The target was the bacterial phosphocarrier protein HPr.

Target sequence: MAERELTISNKLGLHARASAKLVQLASRYKAAVFISARGREVNAKSIMGLMLLAAPKGTPIKLRTDGEDADAALAAAVDLFERKFDEGE

Starting nanobody, numbered sequentially along the chain: QVQLVESGGGLVQPGGSLRLSCVASGFPVSTGINNWFRQAPGKEREFVAGVNGDDDFPYYADSVKGRFTVSRDDAKNTVYLQMNSLKPEDTGVYYCKRLDYRTVETLWGQGTQVTVSS

The two are predicted to dock like this:
């Protein structure tokens, strides 16, 4: 199991396009991938879960991965947030 | 110790091409995610392109898709950025960045200047 806390930094936050990118990325890994914000944890492989979370820029979050490739999955998810979902801002 | 060293920057006319290199020391490029970022004057660093160390999967910012290609050569422990169809908007200092798979720690290079001007 691996965890990392970070703050959403892309301008639009976890809107539909960003959420779709996170689902696609997380689904490439065997590990379970979870994201928590404001006391609520959702499955990052579930577009419905991510859209309900809908966390804006500046929201503190926690990424949590568990499984065979949990370290690689966590690094990939952290990287996606750090590159602002490829949105430039 | 560990470091990333960029090279290959320069002055080029719009429509031109450059190839940047990022040589890694102290760790194999295969053990992390290897990215290129750039910073224009007065702006924040922005993601350009990157490649996974474990599966060679590439990522591109929307603004560079179709024009830039990221690749790597594990034997030389080097990550490349091929930049084609360069525009004045591509001007900036280009940095390589590594995110370690094991520790999730970040390492930055010192940057190489790219200037696209008539």
């Amino acid at each position: 199991m691996a965890e990392r806390e970070l703050t959403i930094s892309n301008k639009l936050g976890l809107h539909a396009r960003a959420s779709a990118k996170l689902v696609q990325l997380a689904s490439r890994y065997k590990a379970a991938v979870f994201i928590s914000a404001r006391g609520r944890e959702v499955n990052a492989k579930s577009i419905m879960g991510l859209m309900l979370l809908a966390a804006p820029k500046g929201t503190p979050i926690k990424l949590r991965t568990d499984g065979e490739d949990a370290d690689a999955a966590l690094a990939a998810a952290v990287d996606l947030f750090e590159r602002k979902f490829d949105e430039g801002e | 110790q560990v470091q990333l060293v960029e090279s290959g920057g320069g002055l080029v006319q719009p429509g031109g091409s450059l190839r940047l290199s990022c040589v890694a020391s102290g760790f194999p490029v295969s053990t992390g995610i290897n990215n290129w970022f750039r910073q224009a004057p007065g702006k924040e660093r922005e993601f350009v392109a990157g490649v996974n160390g474990d599966d060679d999967f590439p990522y591109y910012a929307d603004s560079v898709k179709g024009r830039f290609t990221v690749s790597r050569d594990d034997a030389k422990n080097t990550v490349y950025l091929q930049m084609n169809s360069l525009k004045p908007e591509d001007t900036g200092v280009y940095y390589c960045k590594r995110l370690d798979y094991r520790t999730v720690e970040t390492l930055w290079g010192q940057g190489t200047q790219v200037t696209v001007s008539s």

All structures and binding outcomes described here were computed, and none was measured.

T106R was predicted to be neutral for binding, so the starting design remained the parent. T106, in the binder's CDR3, had only grazed E82, an acidic residue on a target helix. The longer, positively charged arginine lay against E82 and formed a salt bridge with it. Nearby, binder T103 gained a backbone hydrogen bond to R4 on a target strand, and binder V104 settled against the same arginine. These added contacts brought no clear advantage. One possible reason is that an exposed salt bridge can cost about as much in lost hydration and side-chain freedom as it returns.

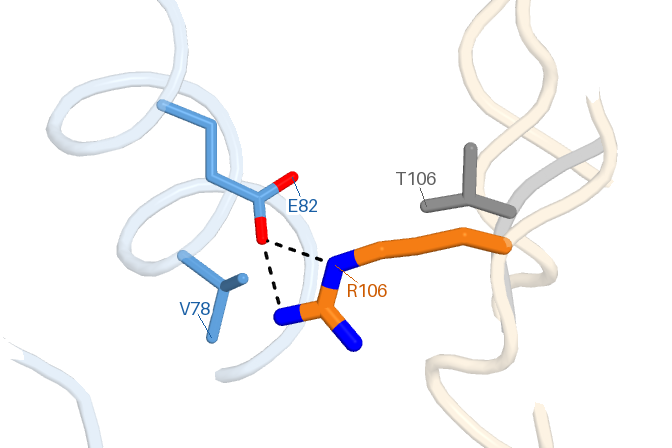
T106R beside target V78 and E82, with the old side chain in gray, the new one in orange and target residues in blue. These views use one predicted model apiece and draw its polar contacts as dashes; the description keeps to bonds found in a majority of the models.

For L99S, the predicted call was worse, and the parent was kept. L99, in CDR3, had rested on target A75, V78 and D79, which lie together on one face of a helix. Serine made only glancing contact with target D79 and E82, and binder V104 lost its backbone hydrogen bond to target R4. Alanine and valine offer a nonpolar surface that a leucine can cover and a short, polar serine cannot. The leucine therefore seemed to do two jobs, shielding that patch from water and steadying the stretch of CDR3 that met R4.

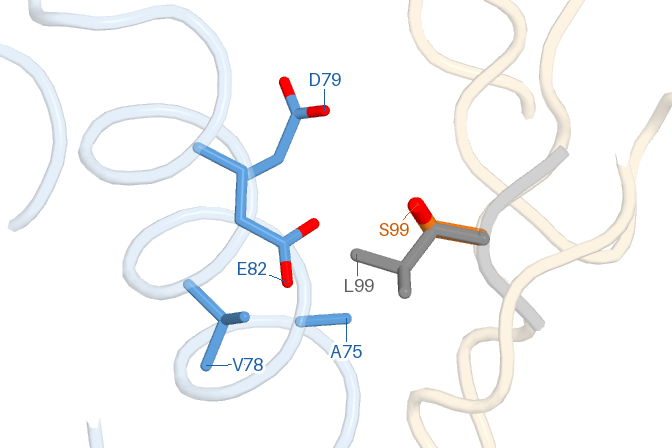
L99S with target A75, V78, D79 and E82.

D55I on the binder sent predicted binding up relative to the parent. D55, in CDR2, had formed a salt bridge with target R28. Isoleucine gave up that charge pair, but it nestled against both R28 and the neighboring loop residue Y29 of the target, and made a backbone hydrogen bond to R28. Arginine has a hydrocarbon stem beneath its charged tip, and together with a tyrosine ring that stem can make a good seat for a nonpolar side chain. This snug contact and the new hydrogen bond were apparently worth more than the salt bridge. The D55I variant became the parent.

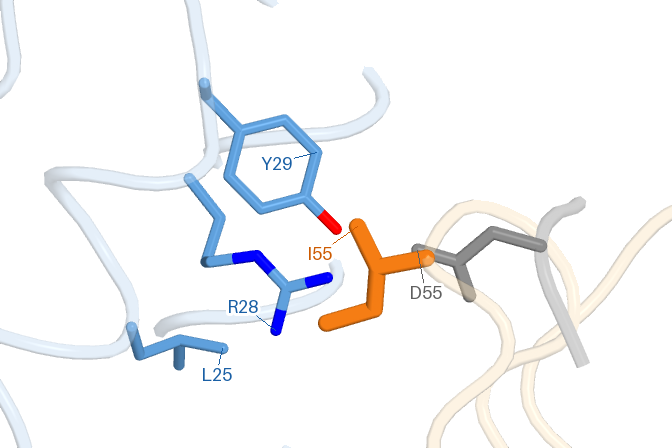
D55I with target L25, R28 and Y29.

The next entry was T106R again, this time on the parent carrying D55I. The predicted verdict was an impaired binder, and the substitution was dropped. As before, arginine turned threonine's faint contact with target E82 into close contact and a salt bridge. In this model, however, it also sat near the positive charge of target R4. Repulsion between the two arginines may have outweighed the attraction to E82. A charged side chain feels all of its charged neighbors, and the same substitution need not fare alike on two closely related parents.

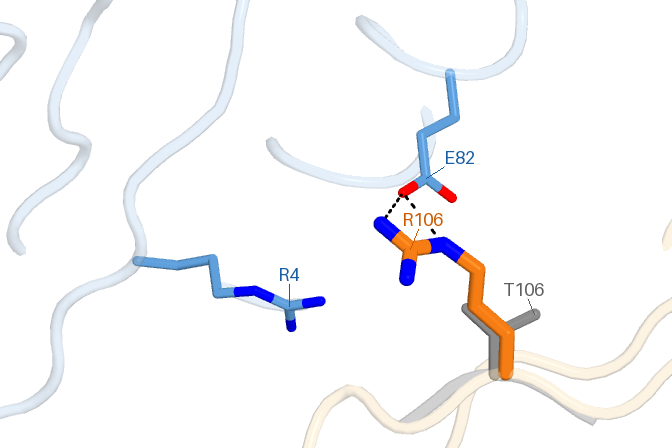
T106R with target R4 and E82.

With R102G, the modelled association with the target seemed to deteriorate, and the parent stayed as it was. R102, in CDR3, had only brushed target D71, and glycine had no lasting contact with the target at all. So small a change in contact did not explain the result by itself. The arginine may have supplied a longer-range attraction to the acidic D71, and glycine's extra backbone freedom may also have loosened the loop.

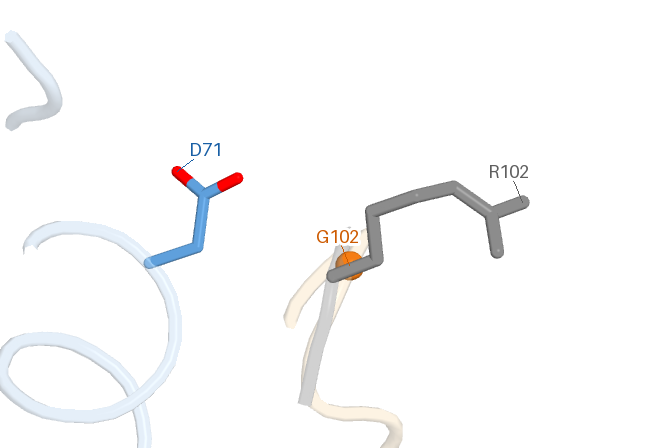
R102G with target D71.

With R102K in place, the binder was predicted to bind the target about as well as the parent, which was retained. Lysine brushed target D71 just as arginine had. Both side chains are long, flexible and positively charged, so the result suggested that these shared properties mattered more at binder position 102 than the particular shape and hydrogen bonding of arginine's tip.

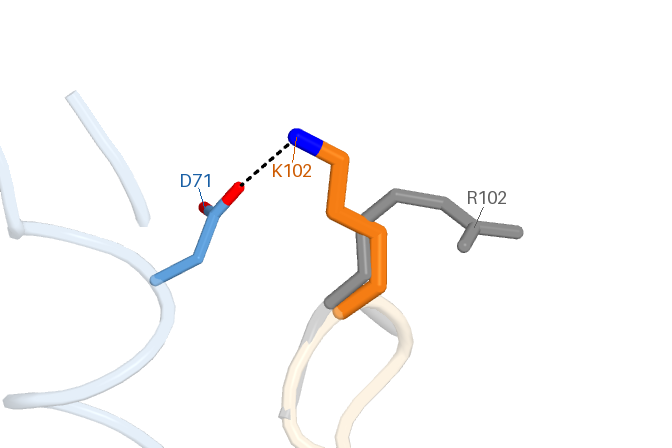
R102K with target D71.

R102L was predicted to be strongly unfavorable for binding and was not kept. Leucine had the same marginal contact with target D71 as arginine and lysine, so the contacts alone could not account for the large drop. Across the three substitutions, only the one that preserved the positive charge held level. A reasonable inference was that this position benefited from a cation near D71, even without a salt bridge. Leucine may have fared worse than glycine because it also placed a greasy group beside a carboxylate that prefers water.

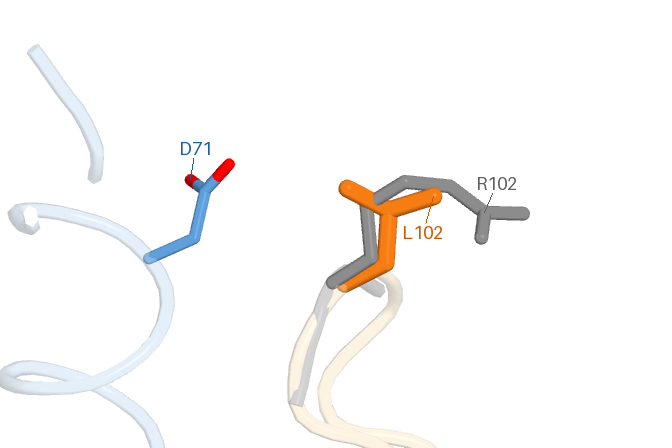
R102L with target D71.

For K97Y, the predicted call was much worse, leaving the parent unchanged. K97, at the base of the binder's CDR3, had formed a salt bridge with target E82. With tyrosine there, the complex could not be modelled with confidence, so no new contacts could be assigned. Tyrosine removed the positive charge and put a broad, rigid ring in place of a slender chain. Either change could have disturbed docking, and this variant did not separate them, but it pointed to lysine as a valuable partner for E82.

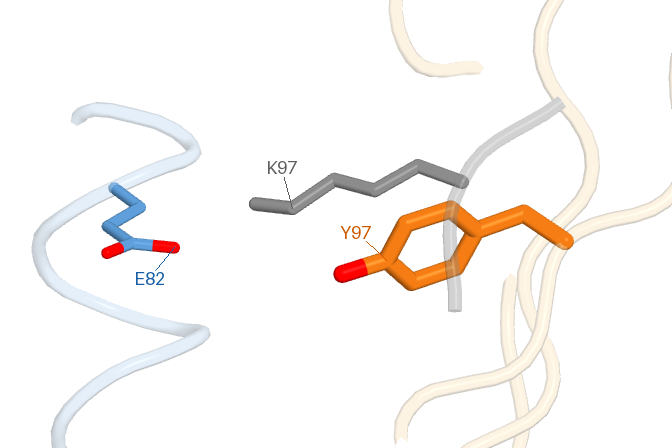
K97Y with target E82.

V104Y on the binder sent predicted binding sharply down from the parent, and it was discarded. V104, in CDR3, had sat among target R4, L74, A75 and V78, with a backbone hydrogen bond to R4. Tyrosine touched the same residues and hydrogen-bonded to the backbone of A75, while binder Y101 gained contact with target A72 and A75. However, the backbone bond to R4 disappeared, binder L99 came away from target A75 and V78, and binder E44, in the framework, lost its salt bridge with target K84. The ring probably fitted only by shifting the binder, so that its local gains came at the expense of established contacts.

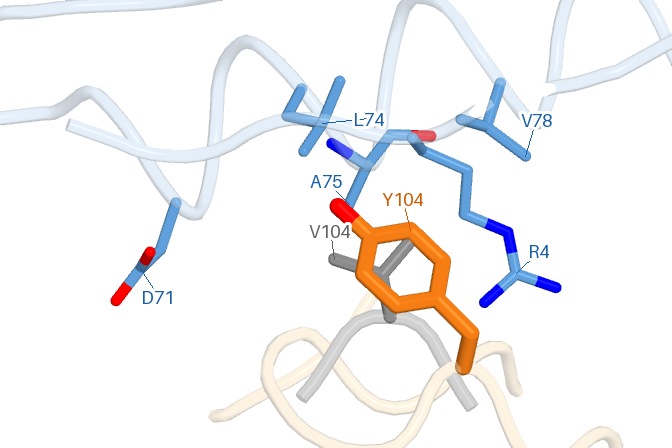
V104Y with target R4, D71, L74, A75 and V78.

The entry for F57E carried a predicted verdict of an improved binder. F57, in CDR2, only skimmed target R28 in this parent, and glutamate made no persistent contact with the target. The contacts changed nearby instead: binder D54 came to lie against target Y29 and hydrogen-bond to it, while binder I55 eased away from that tyrosine. Replacing a little-used aromatic ring with a water-friendly side chain may have let CDR2 settle into a better arrangement. General attraction to the positive R28 could also have helped, though no salt bridge was seen. The variant became the parent, now carrying D55I and F57E.

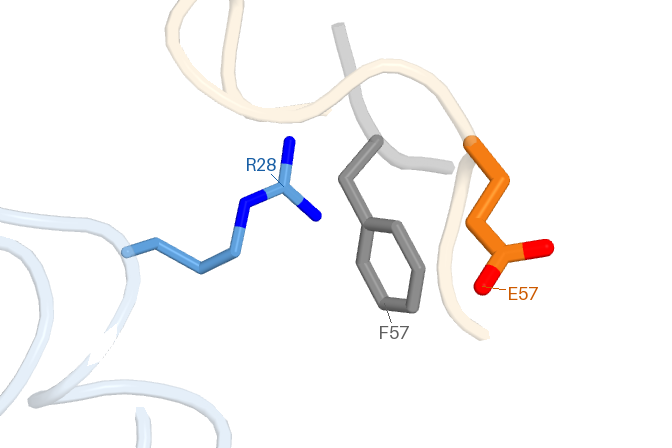
F57E with target R28.

With T106I, the modelled association seemed to weaken, so threonine was retained. Where threonine had grazed target E82, isoleucine grazed both E82 and target R4 without fitting closely against either. Binder F37, in the framework, gained contact with target R83, but this did not rescue the variant. The contacts gave no clear cause for the loss. Since neither arginine nor isoleucine had helped, a small, polar, uncharged side chain may simply have suited this spot between two opposite target charges.

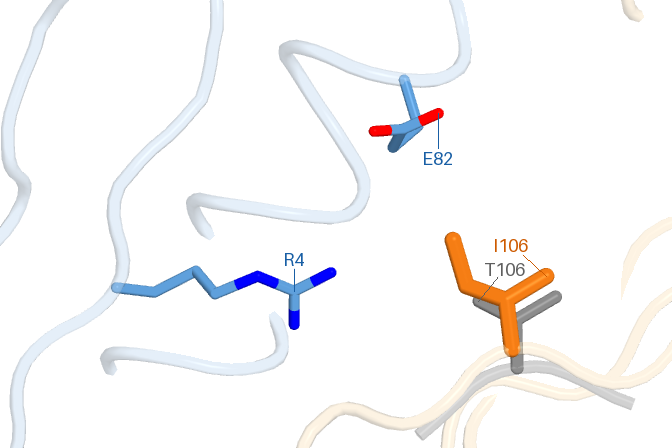
T106I with target R4 and E82.

With D100G in place, the binder was predicted to bind the target less well, and the parent was kept. Aspartate and glycine at this CDR3 position each had only a fleeting contact with target A75, so the interface offered no direct explanation. D100 may have helped shape the loop next to binder L99. Glycine allows many more backbone conformations, which can make a loop costlier to fix in its bound form.

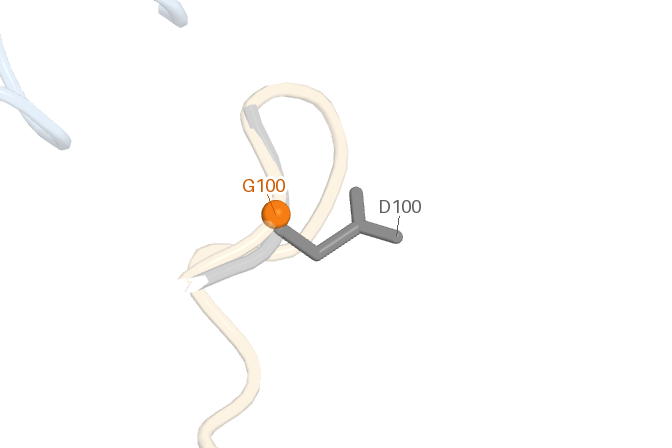
D100G, with no target residue near enough to be drawn.

E105D was predicted to be neutral for binding and was not carried forward. Neither the original glutamate nor the shorter aspartate at this CDR3 position made sustained contact with the target. The substitution kept the negative charge and removed a single methylene group from a side chain that lay clear of the interface, which was consistent with the unchanged outcome.

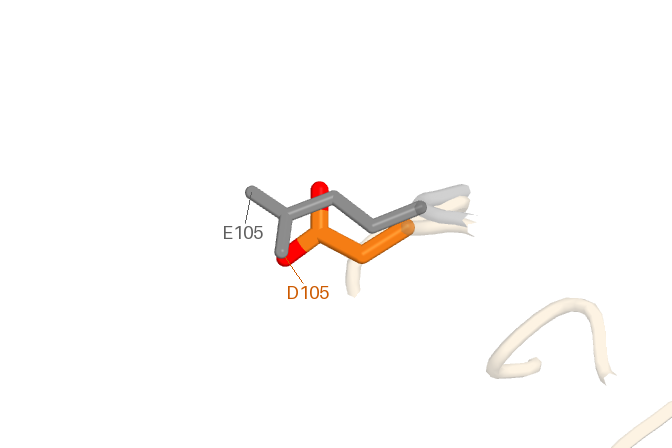
E105D, with no target residue close enough to show.

For V104F, the predicted call was much worse, and the parent stood. Phenylalanine lay against target R4, L74 and A75, but lost valine's backbone hydrogen bond to R4 and its contact with target V78. Binder L99 also left V78, and binder D54 lost both its hydrogen bond and its close contact with target Y29. A new salt bridge between binder E57 and target R28 did not make up for this. Phenylalanine lacks tyrosine's hydroxyl yet fared similarly, which implicated the rigid aromatic ring itself. Both rings cost the backbone bond to R4 and loosened L99.

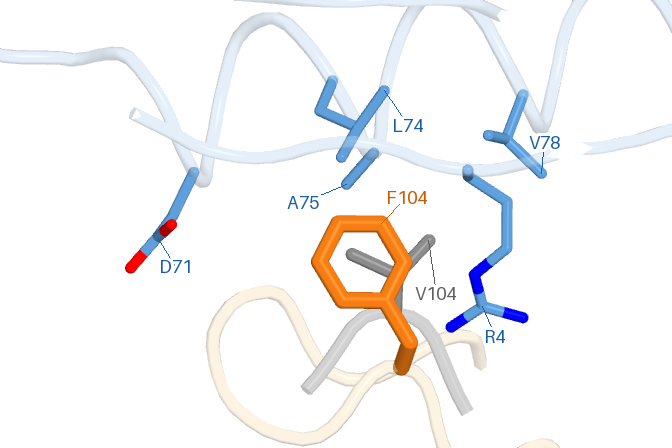
V104F with target R4, D71, L74, A75 and V78.

E105Q on the binder left predicted binding flat against the parent, which again was retained. Glutamine, like glutamate, stayed out of regular contact with the target. This substitution kept the length and removed the charge, complementing E105D. Together they suggested that neither property mattered much at binder position 105, at least among these similar polar residues.

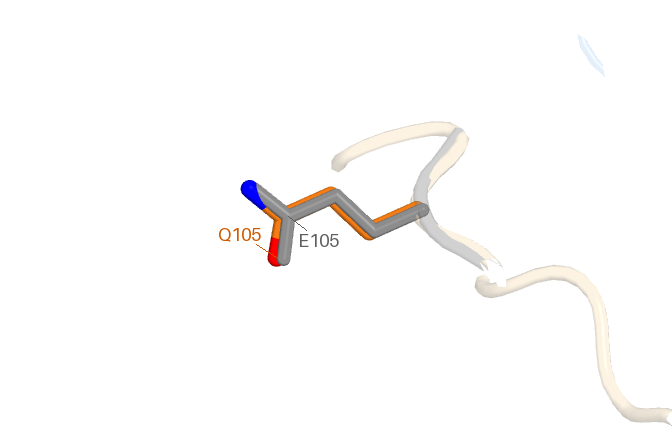
E105Q, with no target residue within drawing range.

The entry for I55T carried a predicted verdict of a severely impaired binder, and isoleucine was kept. In this parent, I55 made only light contact with target L25, R28 and Y29, and threonine lost even that. Binder N52 and D54 both lost their hydrogen bonds to Y29, and D54 no longer lay against it. Binder E57 gained a salt bridge with target R28, again without rescuing the variant. Threonine is branched like isoleucine but smaller and polar. As isoleucine had also outperformed aspartate, its nonpolar bulk probably helped hold CDR2 where the neighboring residues could reach Y29.

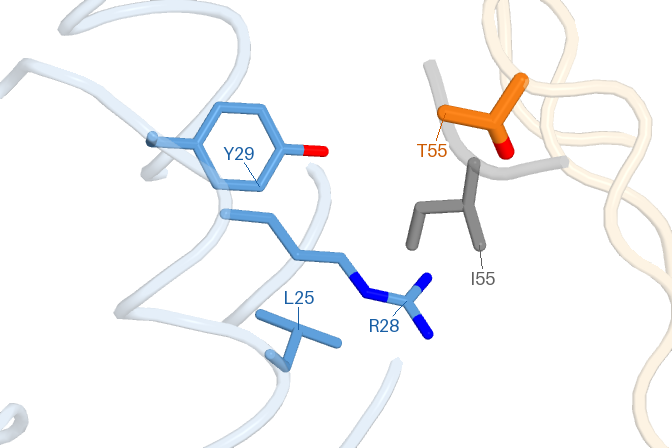
I55T with target L25, R28 and Y29.

With V104L, the modelled association with the target seemed to improve. Leucine preserved the backbone hydrogen bond to target R4 and the contacts with target L74 and A75. It also lay closely against R4, while giving up valine's contact with target V78, which binder L99 still covered. One carbon larger than valine and more adaptable than an aromatic ring, leucine appeared to fill the space between the target's strand and helix without pulling the binder's backbone from its partner. The substitution was carried forward.

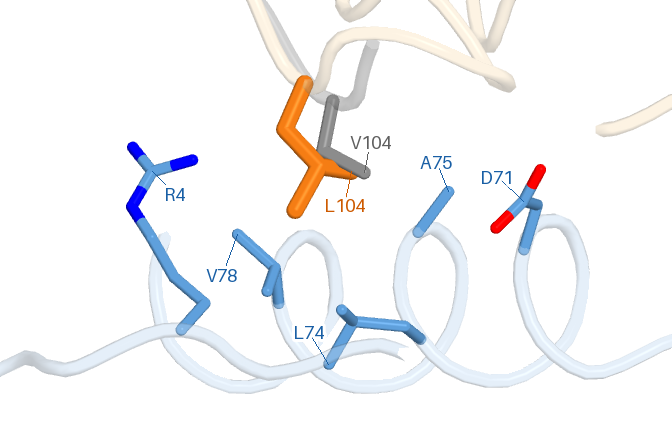
V104L with target R4, D71, L74, A75 and V78.

That variant, carrying D55I, F57E and V104L, was the best design overall. It was predicted to bind far better than the starting nanobody, and its interface was modelled with confidence.

Final sequence: QVQLVESGGGLVQPGGSLRLSCVASGFPVSTGINNWFRQAPGKEREFVAGVNGDIDEPYYADSVKGRFTVSRDDAKNTVYLQMNSLKPEDTGVYYCKRLDYRTLETLWGQGTQVTVSS

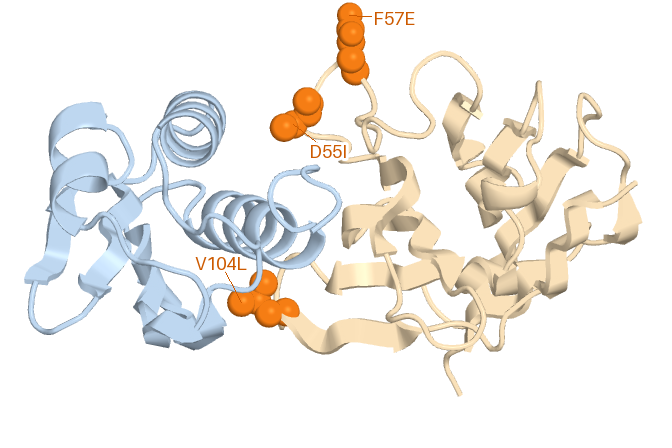
The whole final complex, with the target in pale blue, the binder in pale orange and the side chains that differ from the start as orange spheres.

For this target, the predictions favored a binder that covered the helix face around A75, V78 and D79 with aliphatic side chains and met the surrounding charges with complementary partners. In the binder's CDR3, that meant leucine at 99, leucine at 104 with its backbone bond to target R4 intact, and lysine at 97 paired with target E82. They also favored a positive residue at 102 near target D71, aspartate over glycine at 100 and threonine at 106, while 105 tolerated conservative polar changes. In CDR2, they favored isoleucine at 55 against target R28 and glutamate over phenylalanine at 57, with binder N52 and D54 hydrogen-bonded to target Y29.

The rest of the modelled interface was never varied, so its preferences remained untested. Binder I33 rested on target A75 and D79, binder N35 and Y59 hydrogen-bonded to D79, binder F47 and Y59 lay against target R83, and binder E44 paired with target K84.

The predictions argued against aromatic rings at binder positions 97 and 104, small polar residues at 55 and 99, loss of the charge at 102, and arginine or isoleucine at 106. They gave no reason to pursue an extra salt bridge for its own sake, and favored keeping the nonpolar fit and the hydrogen bonds to target R4 and Y29.